# A helical minibinder against an MmcQ-like protein

A phenylalanine in a loop, next to a proline, is the most distinctive residue of this site on an MmcQ-like protein from Bacillota. Its ring lies against two helices of a 94-residue minibinder.

Target sequence: MLELRQYCLDKKGAAEDFPFGEDIHVMKVGGKMFALLATGENGLQISLKCEPDLAETLRFQYQAIKPGYHLNKRHWNTVEVDGTVPEQELLSQIDLSYHLVFKGLPKAKQQLIHS

Starting binder: SEDEEEFEELLEEFMEKMEKVFGKLYKEMEEEDYDDEEYDDLFNAALGITMDVAIAKNPAYKKFKKRILKIVYKAMRKEFKEVQKEIKRERRRQ

Predicted structure:
């Protein structure tokens, strides 16, 4: 397991959950998923929320970035962690996913998390 | 046949995995206020991701993936929607 798990958990209000069983790590903010880490057929993968236009651009730019496996493909990408996507890009996509999910929370929850 | 016996064993095993996953999801659905699109995401993720993990641990699932997913989707989609309706009804009473 890369330090990607820890990077997610270092975000303010982040929590780890296992709604799909112990082998699938779901990172949540305000009770909503912003990252999903799993080891699948092709190795480690991380699924992240993204704006539709940017999600499509990233899929075009990187072969290891696919439409979200089993998720809304308009709003989710899955990144196969095979070394071809630079670490900085991966961390940036985690930051973006966290931000999107956080900004979608009720304002009262947002204030609680950042208070 | 041997293939059908293997299929039935894997289907039964996968149904047990899905029962555990959905048990946790139903608890989460009671605790968090999700919209309809988010509920659909949870259902689809539960089904697909659990199968991906099952294949990683036992490649024999790969041969039966489509058959198993079709059966499990039909069996669990109706129940999932009924739970969603009941949660919404309970919230309106409160």
């Amino acid at each position: 397991m890369l330090e990607l798990r820890q990077y997610c958990l270092d975000k303010k209000g982040a929590a780890e959950d296992f709604p799909f069983g112990e082998d699938i790590h779901v990172m949540k903010v305000g009770g909503k998923m912003f990252a999903l880490l799993a080891t699948g057929e092709n190795g480690l993968q991380i699924s992240l929320k993204c704006e539709p236009d940017l999600a499509e651009t990233l899929r075009f730019q990187y072969q290891a970035i696919k439409p979200g496996y089993h998720l809304n493909k308009r709003h989710w990408n899955t990144v196969e962690v095979d070394g071809t996507v630079p670490e900085q890009e991966l961390l940036s996509q985690i930051d973006l996913s966290y931000h999107l999910v956080f900004k979608g929370l009720p304002k009262a929850k947002q204030q609680l998390i950042h208070s | 046949s041997e293939d059908e016996e293997e299929f039935e064993e894997l289907l039964e095993e996968f149904m047990e995995k899905m029962e555990k996953v959905f048990g946790k999801l139903y608890k989460e659905m009671e605790e968090e206020d999700y919209d309809d699109e988010e509920y659909d995401d949870l259902f689809n993720a539960a089904l697909g991701i659990t199968m991906d993990v099952a294949i990683a641990k036992n490649p024999a699932y790969k041969k039966f993936k489509k058959r198993i997913l079709k059966i499990v989707y039909k069996a669990m989609r109706k129940e999932f929607k009924e739970v969603q309706k009941e949660i919404k009804r309970e919230r309106r009473r409160q």

That residue is the target's F20. Binder helix 1 meets its loop, the connecting loop passes target K32, and helix 2 runs past target N72, H70 and I24. Every structure and outcome here is a computer prediction of how the two proteins meet, and none is measured. Each trial mutates the incumbent, the best design so far, and is compared with it.

## Helix 2 and its flanks

Trial 1 is K24R/K62R. Binder K24 rests against target P19, and K62, in helix 3, forms a salt bridge with target E41. The design ranks about the same and is not kept. R24 adds a hydrogen bond to the target's F18 backbone while R62 lets go of E41, so gain and loss may cancel.

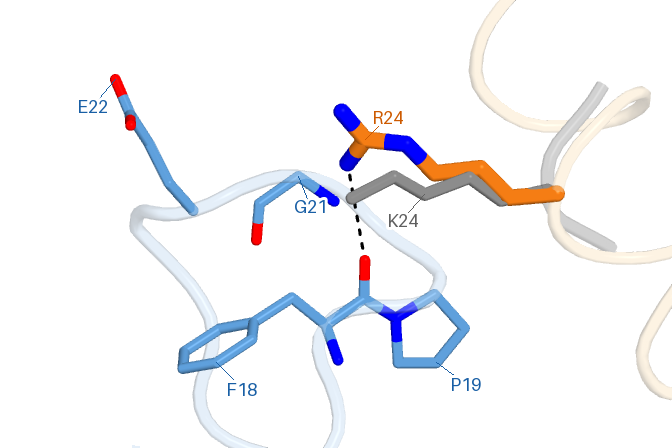
K24R near target F18 and P19, with the old side chain gray, the new one orange and target residues blue. The close-ups each come from a single predicted structure, whose polar contacts are dashed; some don't hold up in repeat predictions, and the text doesn't count them.

Trial 2, E37M/A46E, changes a glutamate bonded to target N72 and R74 and an alanine lying against F20. It ranks far worse, and the model cannot place the binder reliably. Pressing a charge against an aromatic ring is plausibly costly, but so is losing E37's polar contacts.

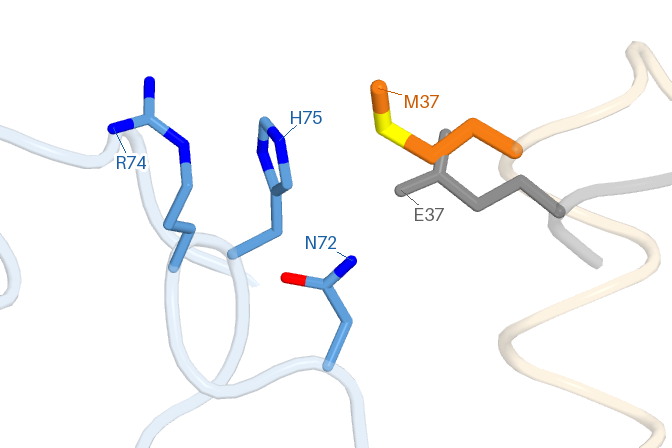
E37M beside target N72, R74 and H75.

Trial 3, D40E, lengthens a helix 2 aspartate that has no lasting contact with the target. The prediction is essentially unchanged. E40 finds no partner either, and binder E37 loses its salt bridge to target R74 at no evident cost. The starting design remains the incumbent.

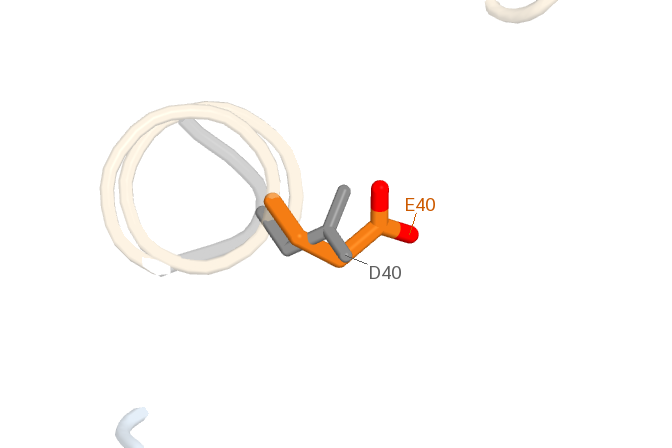
D40E, with no target residue near enough to draw.

In trial 4, N44G/A60R, the old asparagine only grazes target H70, and the alanine in helix 3 touches nothing on the target. The pair comes out ahead in the prediction and becomes the incumbent. G44 brushes target Y69 and L71, while R60 stays clear. Nearby, binder E37 trades N72 and R74 for a hydrogen bond to H75, D41 bonds to W76, and L42 meets M33. Removing a side chain may let helix 2 settle differently, though neither mutation is tested alone.

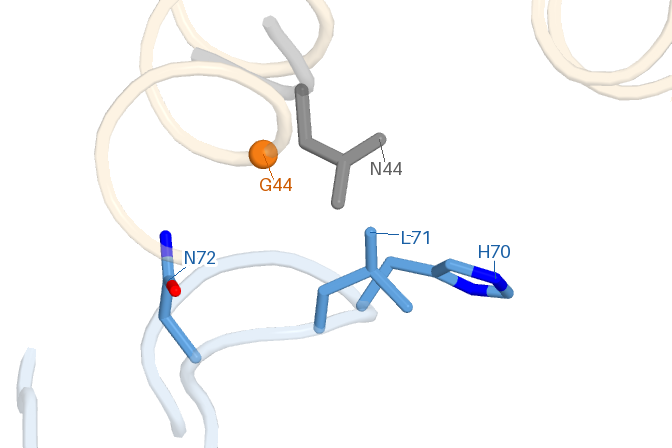
N44G next to target H70, L71 and N72.

Trial 5, K24F/A56L, replaces the lysine against target P19 and an alanine against target G40. This design is predicted to bind far more weakly, and no dependable complex emerges. Leucine may be too large for so close an approach, or phenylalanine may suit the polar edge of the target loop poorly.

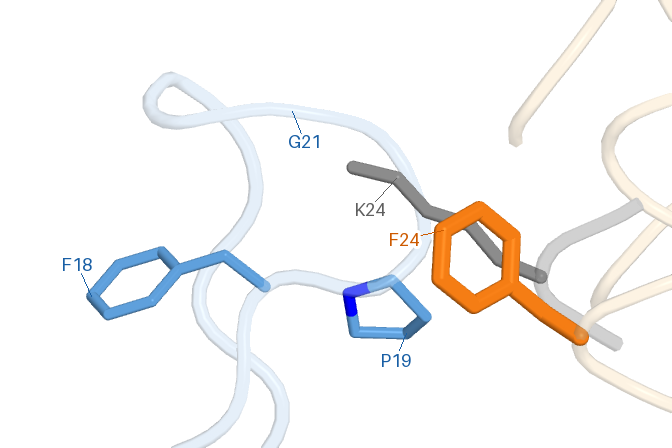
K24F by target F18, P19 and G21.

Trial 6 tries I55R/K57Y at the end of helix 2, where I55 leans on target E41 and K57 pairs with target D23. It ranks far worse. With the binder's placement uncertain, there are no new contacts to read. Tyrosine cannot supply the charge that D23 attracts, which may account for part of the drop.

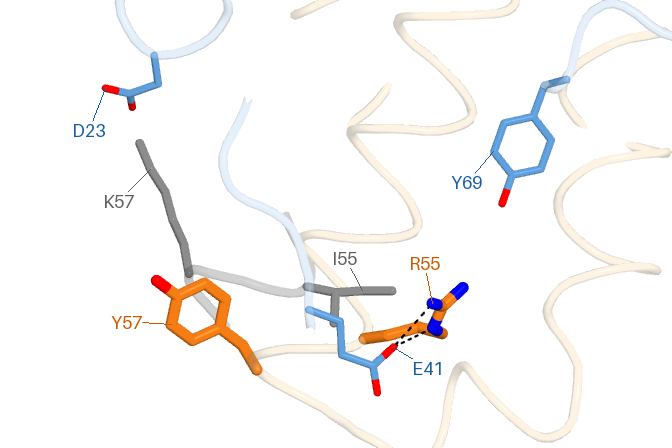
I55R/K57Y with target D23, E41 and Y69.

## The middle of helix 2 and the connecting loop

Trial 7 makes the single mutation I49L, at an isoleucine touching target I24 and L36. The design is predicted to bind far more tightly and takes over as incumbent. L49 keeps I24 and now lies against H70 in place of L36. Leucine branches farther from the backbone and favors helices more than isoleucine does, so it probably fits this patch with less strain.

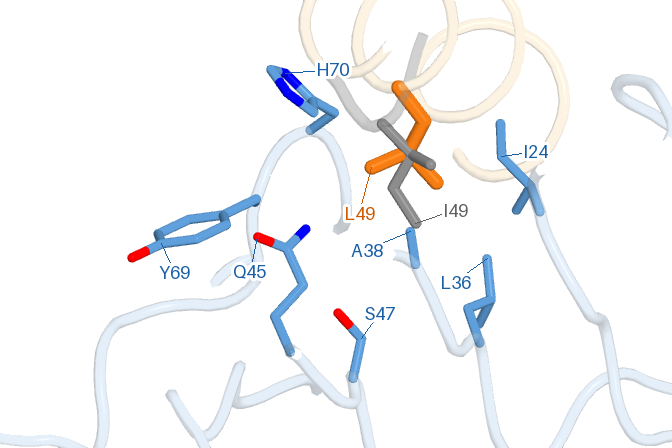
I49L among target I24, L36, A38 and H70.

Trial 8, Y34E, alters a binder loop tyrosine that lies along target K32 and hydrogen-bonds to the G31 backbone. It falls far behind in the prediction. E34 still touches K32 and even forms a salt bridge with it, but the G31 bond is gone, and binder E32 and E38 no longer press against K32. An exposed charge pair seems a poor substitute for a broad ring covering the lysine's hydrocarbon stem.

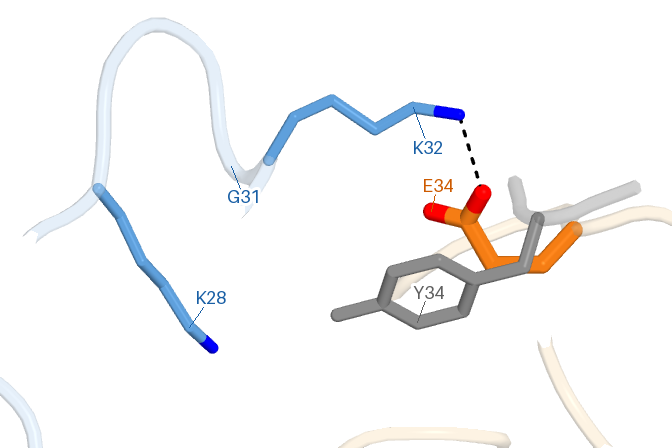
Y34E alongside target K28, G31 and K32.

Trial 9 is D41M/L49Q. Binder D41 touches target L71 and hydrogen-bonds to W76 and the N72 backbone, while L49 contacts I24 and H70. The result ranks far worse, and the binder sits differently. M41 meets target M33 and W76 without either hydrogen bond, and Q49 keeps I24 and bonds to the T39 backbone. A polar anchor has become greasy and a greasy one polar, and either could be responsible.

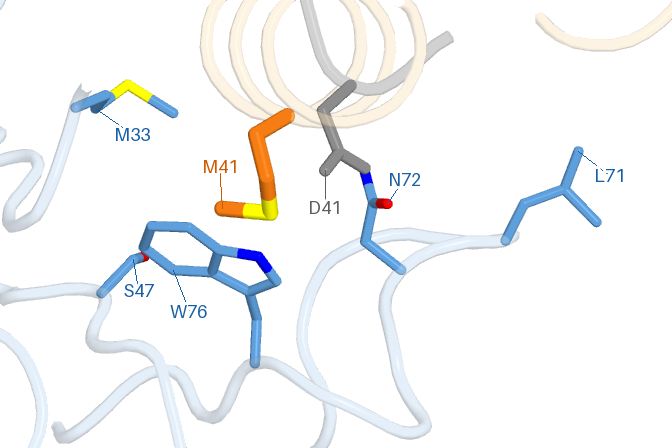
D41M amid target M33, L71, N72 and W76.

Trial 10, K57L, changes only the lysine paired with target D23. Predicted binding is weaker. Leucine hardly reaches the aspartate, and the lost salt bridge is the likely cost.

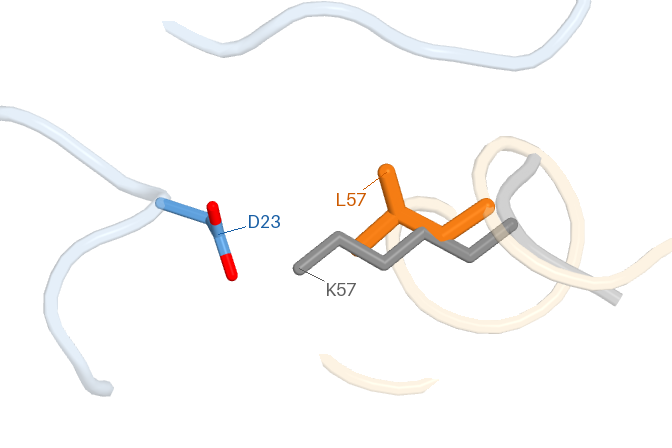
K57L opposite target D23.

## Helix 1 and the patch around target E41

Trial 11 combines F14R/K24R in helix 1. F14 has no regular target partner, and K24 now hydrogen-bonds to the target's F18 backbone. The design ranks better, and both mutations are carried forward. R24 keeps that bond, lies against P19 and forms a salt bridge with D17, while R14 stays off the interface. Arginine's broad charged tip could explain the gain, but K24R brought none in trial 1, in different company, so the credit is uncertain.

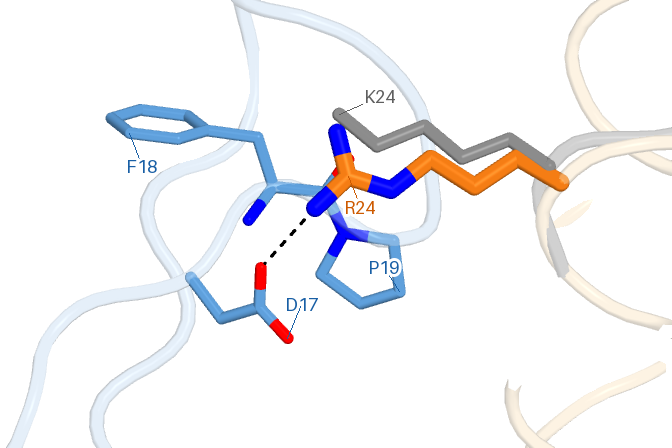
K24R facing target D17, F18 and P19.

Trial 12, M51L/I55A, changes a methionine that does not engage the target and the isoleucine against target E41. It comes out level in the prediction, leaving the incumbent in place. Neither new residue holds a contact, which suggests that I55's touch on E41 is worth little.

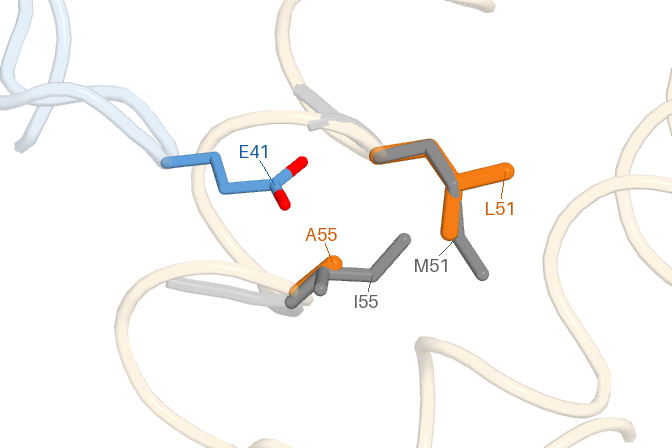
M51L/I55A near target E41.

Trial 13 tests K62R alone, at a lysine that both lies against target E41 and pairs with its charge. The ranking hardly moves, and the mutation is not kept. R62 retains the salt bridge, so either basic residue appears to serve.

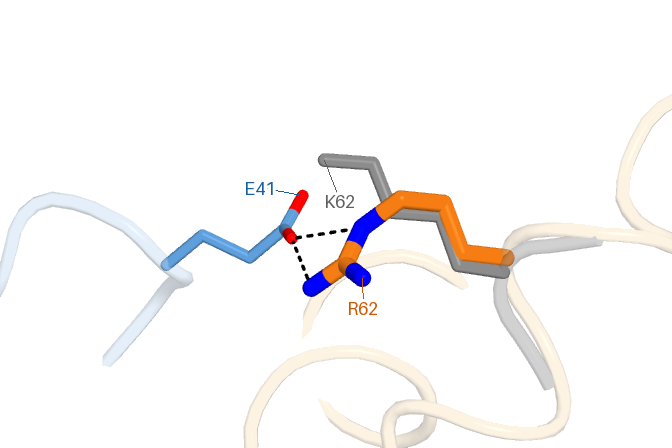
K62R beside target E41.

## Around target F20 and the interface rim

In trial 14, V21A/K57R, the valine touches target F20, and the lysine rests against target D23 and forms a salt bridge with it. The design is predicted to bind far more weakly. A21 still reaches F20 and R57 still pairs with D23, but the binder moves, bringing its R24 near the like charge of target K28. Thinner packing around F20 or the bulkier arginine could drive that shift.

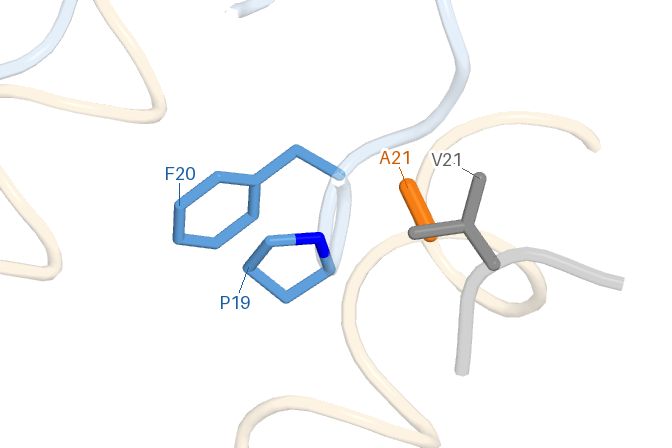
V21A against target P19 and F20.

Trial 15, E28V/E37M, removes two binder glutamates. E28 pairs with target K28 while sitting near the like-charged D17, and E37 touches N72 and hydrogen-bonds to H75. It ranks far worse, with no trustworthy binding arrangement. Any relief of repulsion from D17 is presumably outweighed by the lost polar contacts.

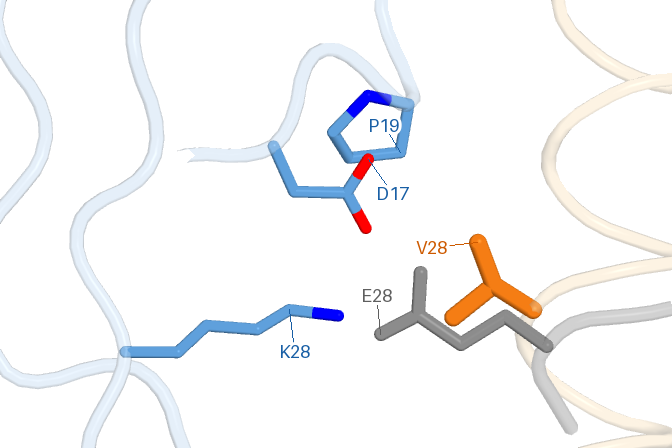
E28V near target D17, P19 and K28.

Trial 16, A46G, takes away just the methyl group that meets target F20. The design comes out far behind in the prediction. G46 only skims F20 and I24, and binder G48 and D52 lose their hydrogen bonds to target H70. Glycine probably leaves a gap beside the ring and loosens the helix.

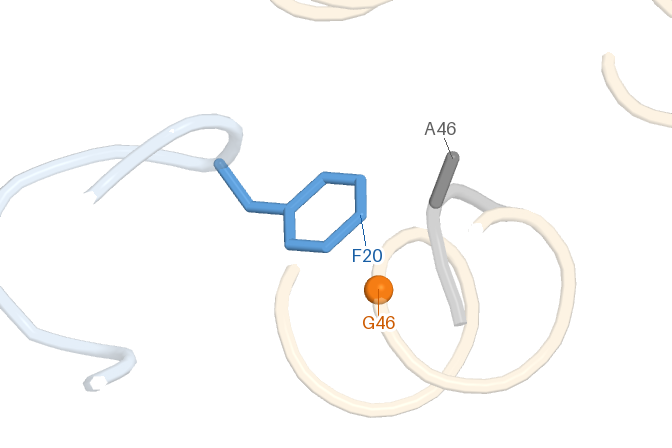
A46G next to target F20.

Trial 17 makes I55A alone, shortening the side chain against target E41. It ranks about level with the incumbent and is set aside. A55 scarcely touches E41, whose salt bridge passes from binder K62 to K65. This edge of the interface seems adaptable.

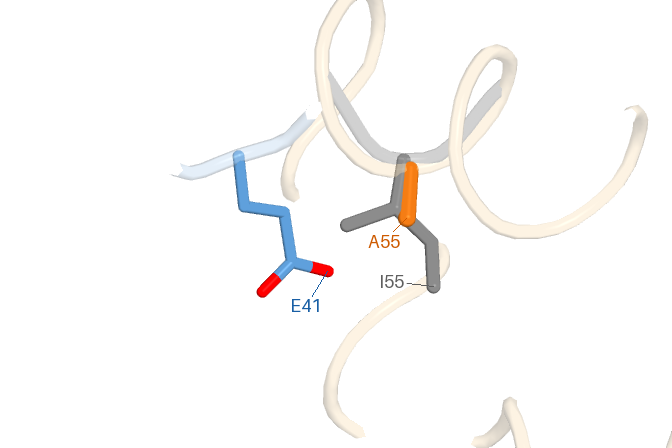
I55A by target E41.

Trial 18, M18A/I55A, trims that same isoleucine along with a helix 1 methionine that lacks a target partner. Predicted binding is much the same, and the incumbent stays. A18 makes no contact and A55 only brushes E41, so neither larger side chain appears necessary.

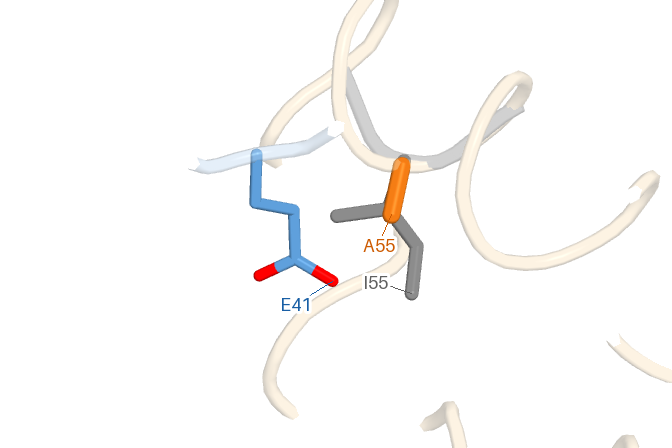
I55A across from target E41.

Trial 19, E28G/E37Y, changes the glutamate paired with target K28 and the one contacting target N72 and H75. It ranks far worse, and the model settles on no reliable complex. Both negative charges are gone, and glycine may also weaken helix 1, so the causes cannot be separated.

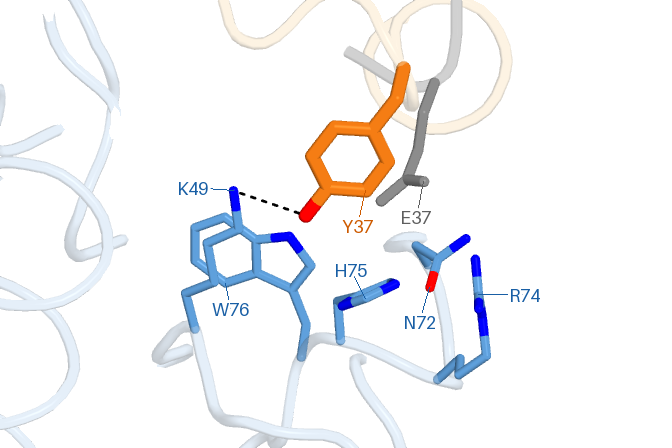
E37Y among target N72, R74, H75 and W76.

## The interface as a whole

The best design is the incumbent from trial 11, carrying F14R/K24R/N44G/I49L/A60R. It ranks far better than the start, and its interface is predicted with confidence.

Final binder: SEDEEEFEELLEERMEKMEKVFGRLYKEMEEEDYDDEEYDDLFGAALGLTMDVAIAKNPRYKKFKKRILKIVYKAMRKEFKEVQKEIKRERRRQ

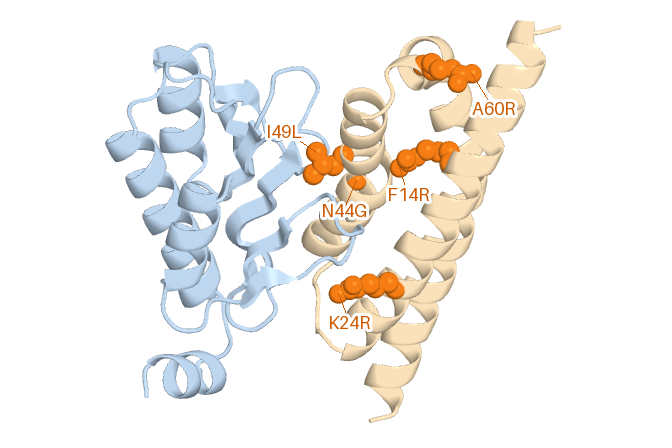
The final complex, with the target pale blue, the binder pale orange and side chains that differ from the start as orange spheres.

The predictions favor a close-fitting nonpolar center. Binder V21, L25, L42, A45 and A46 surround target F20, and L49, T50 and V53 cover target I24. Single mutations give the firmest guidance: alanine over glycine at 46, leucine over isoleucine at 49, tyrosine over glutamate at 34 against target K32, and lysine over leucine at 57 opposite target D23.

Around that center, the favored design has polar partners: binder R24 for target D17 and the F18 backbone, E28 for K28, E37 for H75, D41 for N72 and W76, and D52 for H70. The support here is weaker, since these positions change only in pairs or, for D52, not at all. The same caution applies to glycine at 44 and arginine at 14 and 60. Binder positions 18, 40, 51, 55 and 62 tolerate the small or conservative replacements tried.

The predictions argue against thinning the packing at F20 or giving up the ring at 34 for a salt bridge. Less certainly, they also disfavor charge at 46, a polar residue at 49, bulk at 56, and uncharged replacements for the acids at 28, 37 and 41.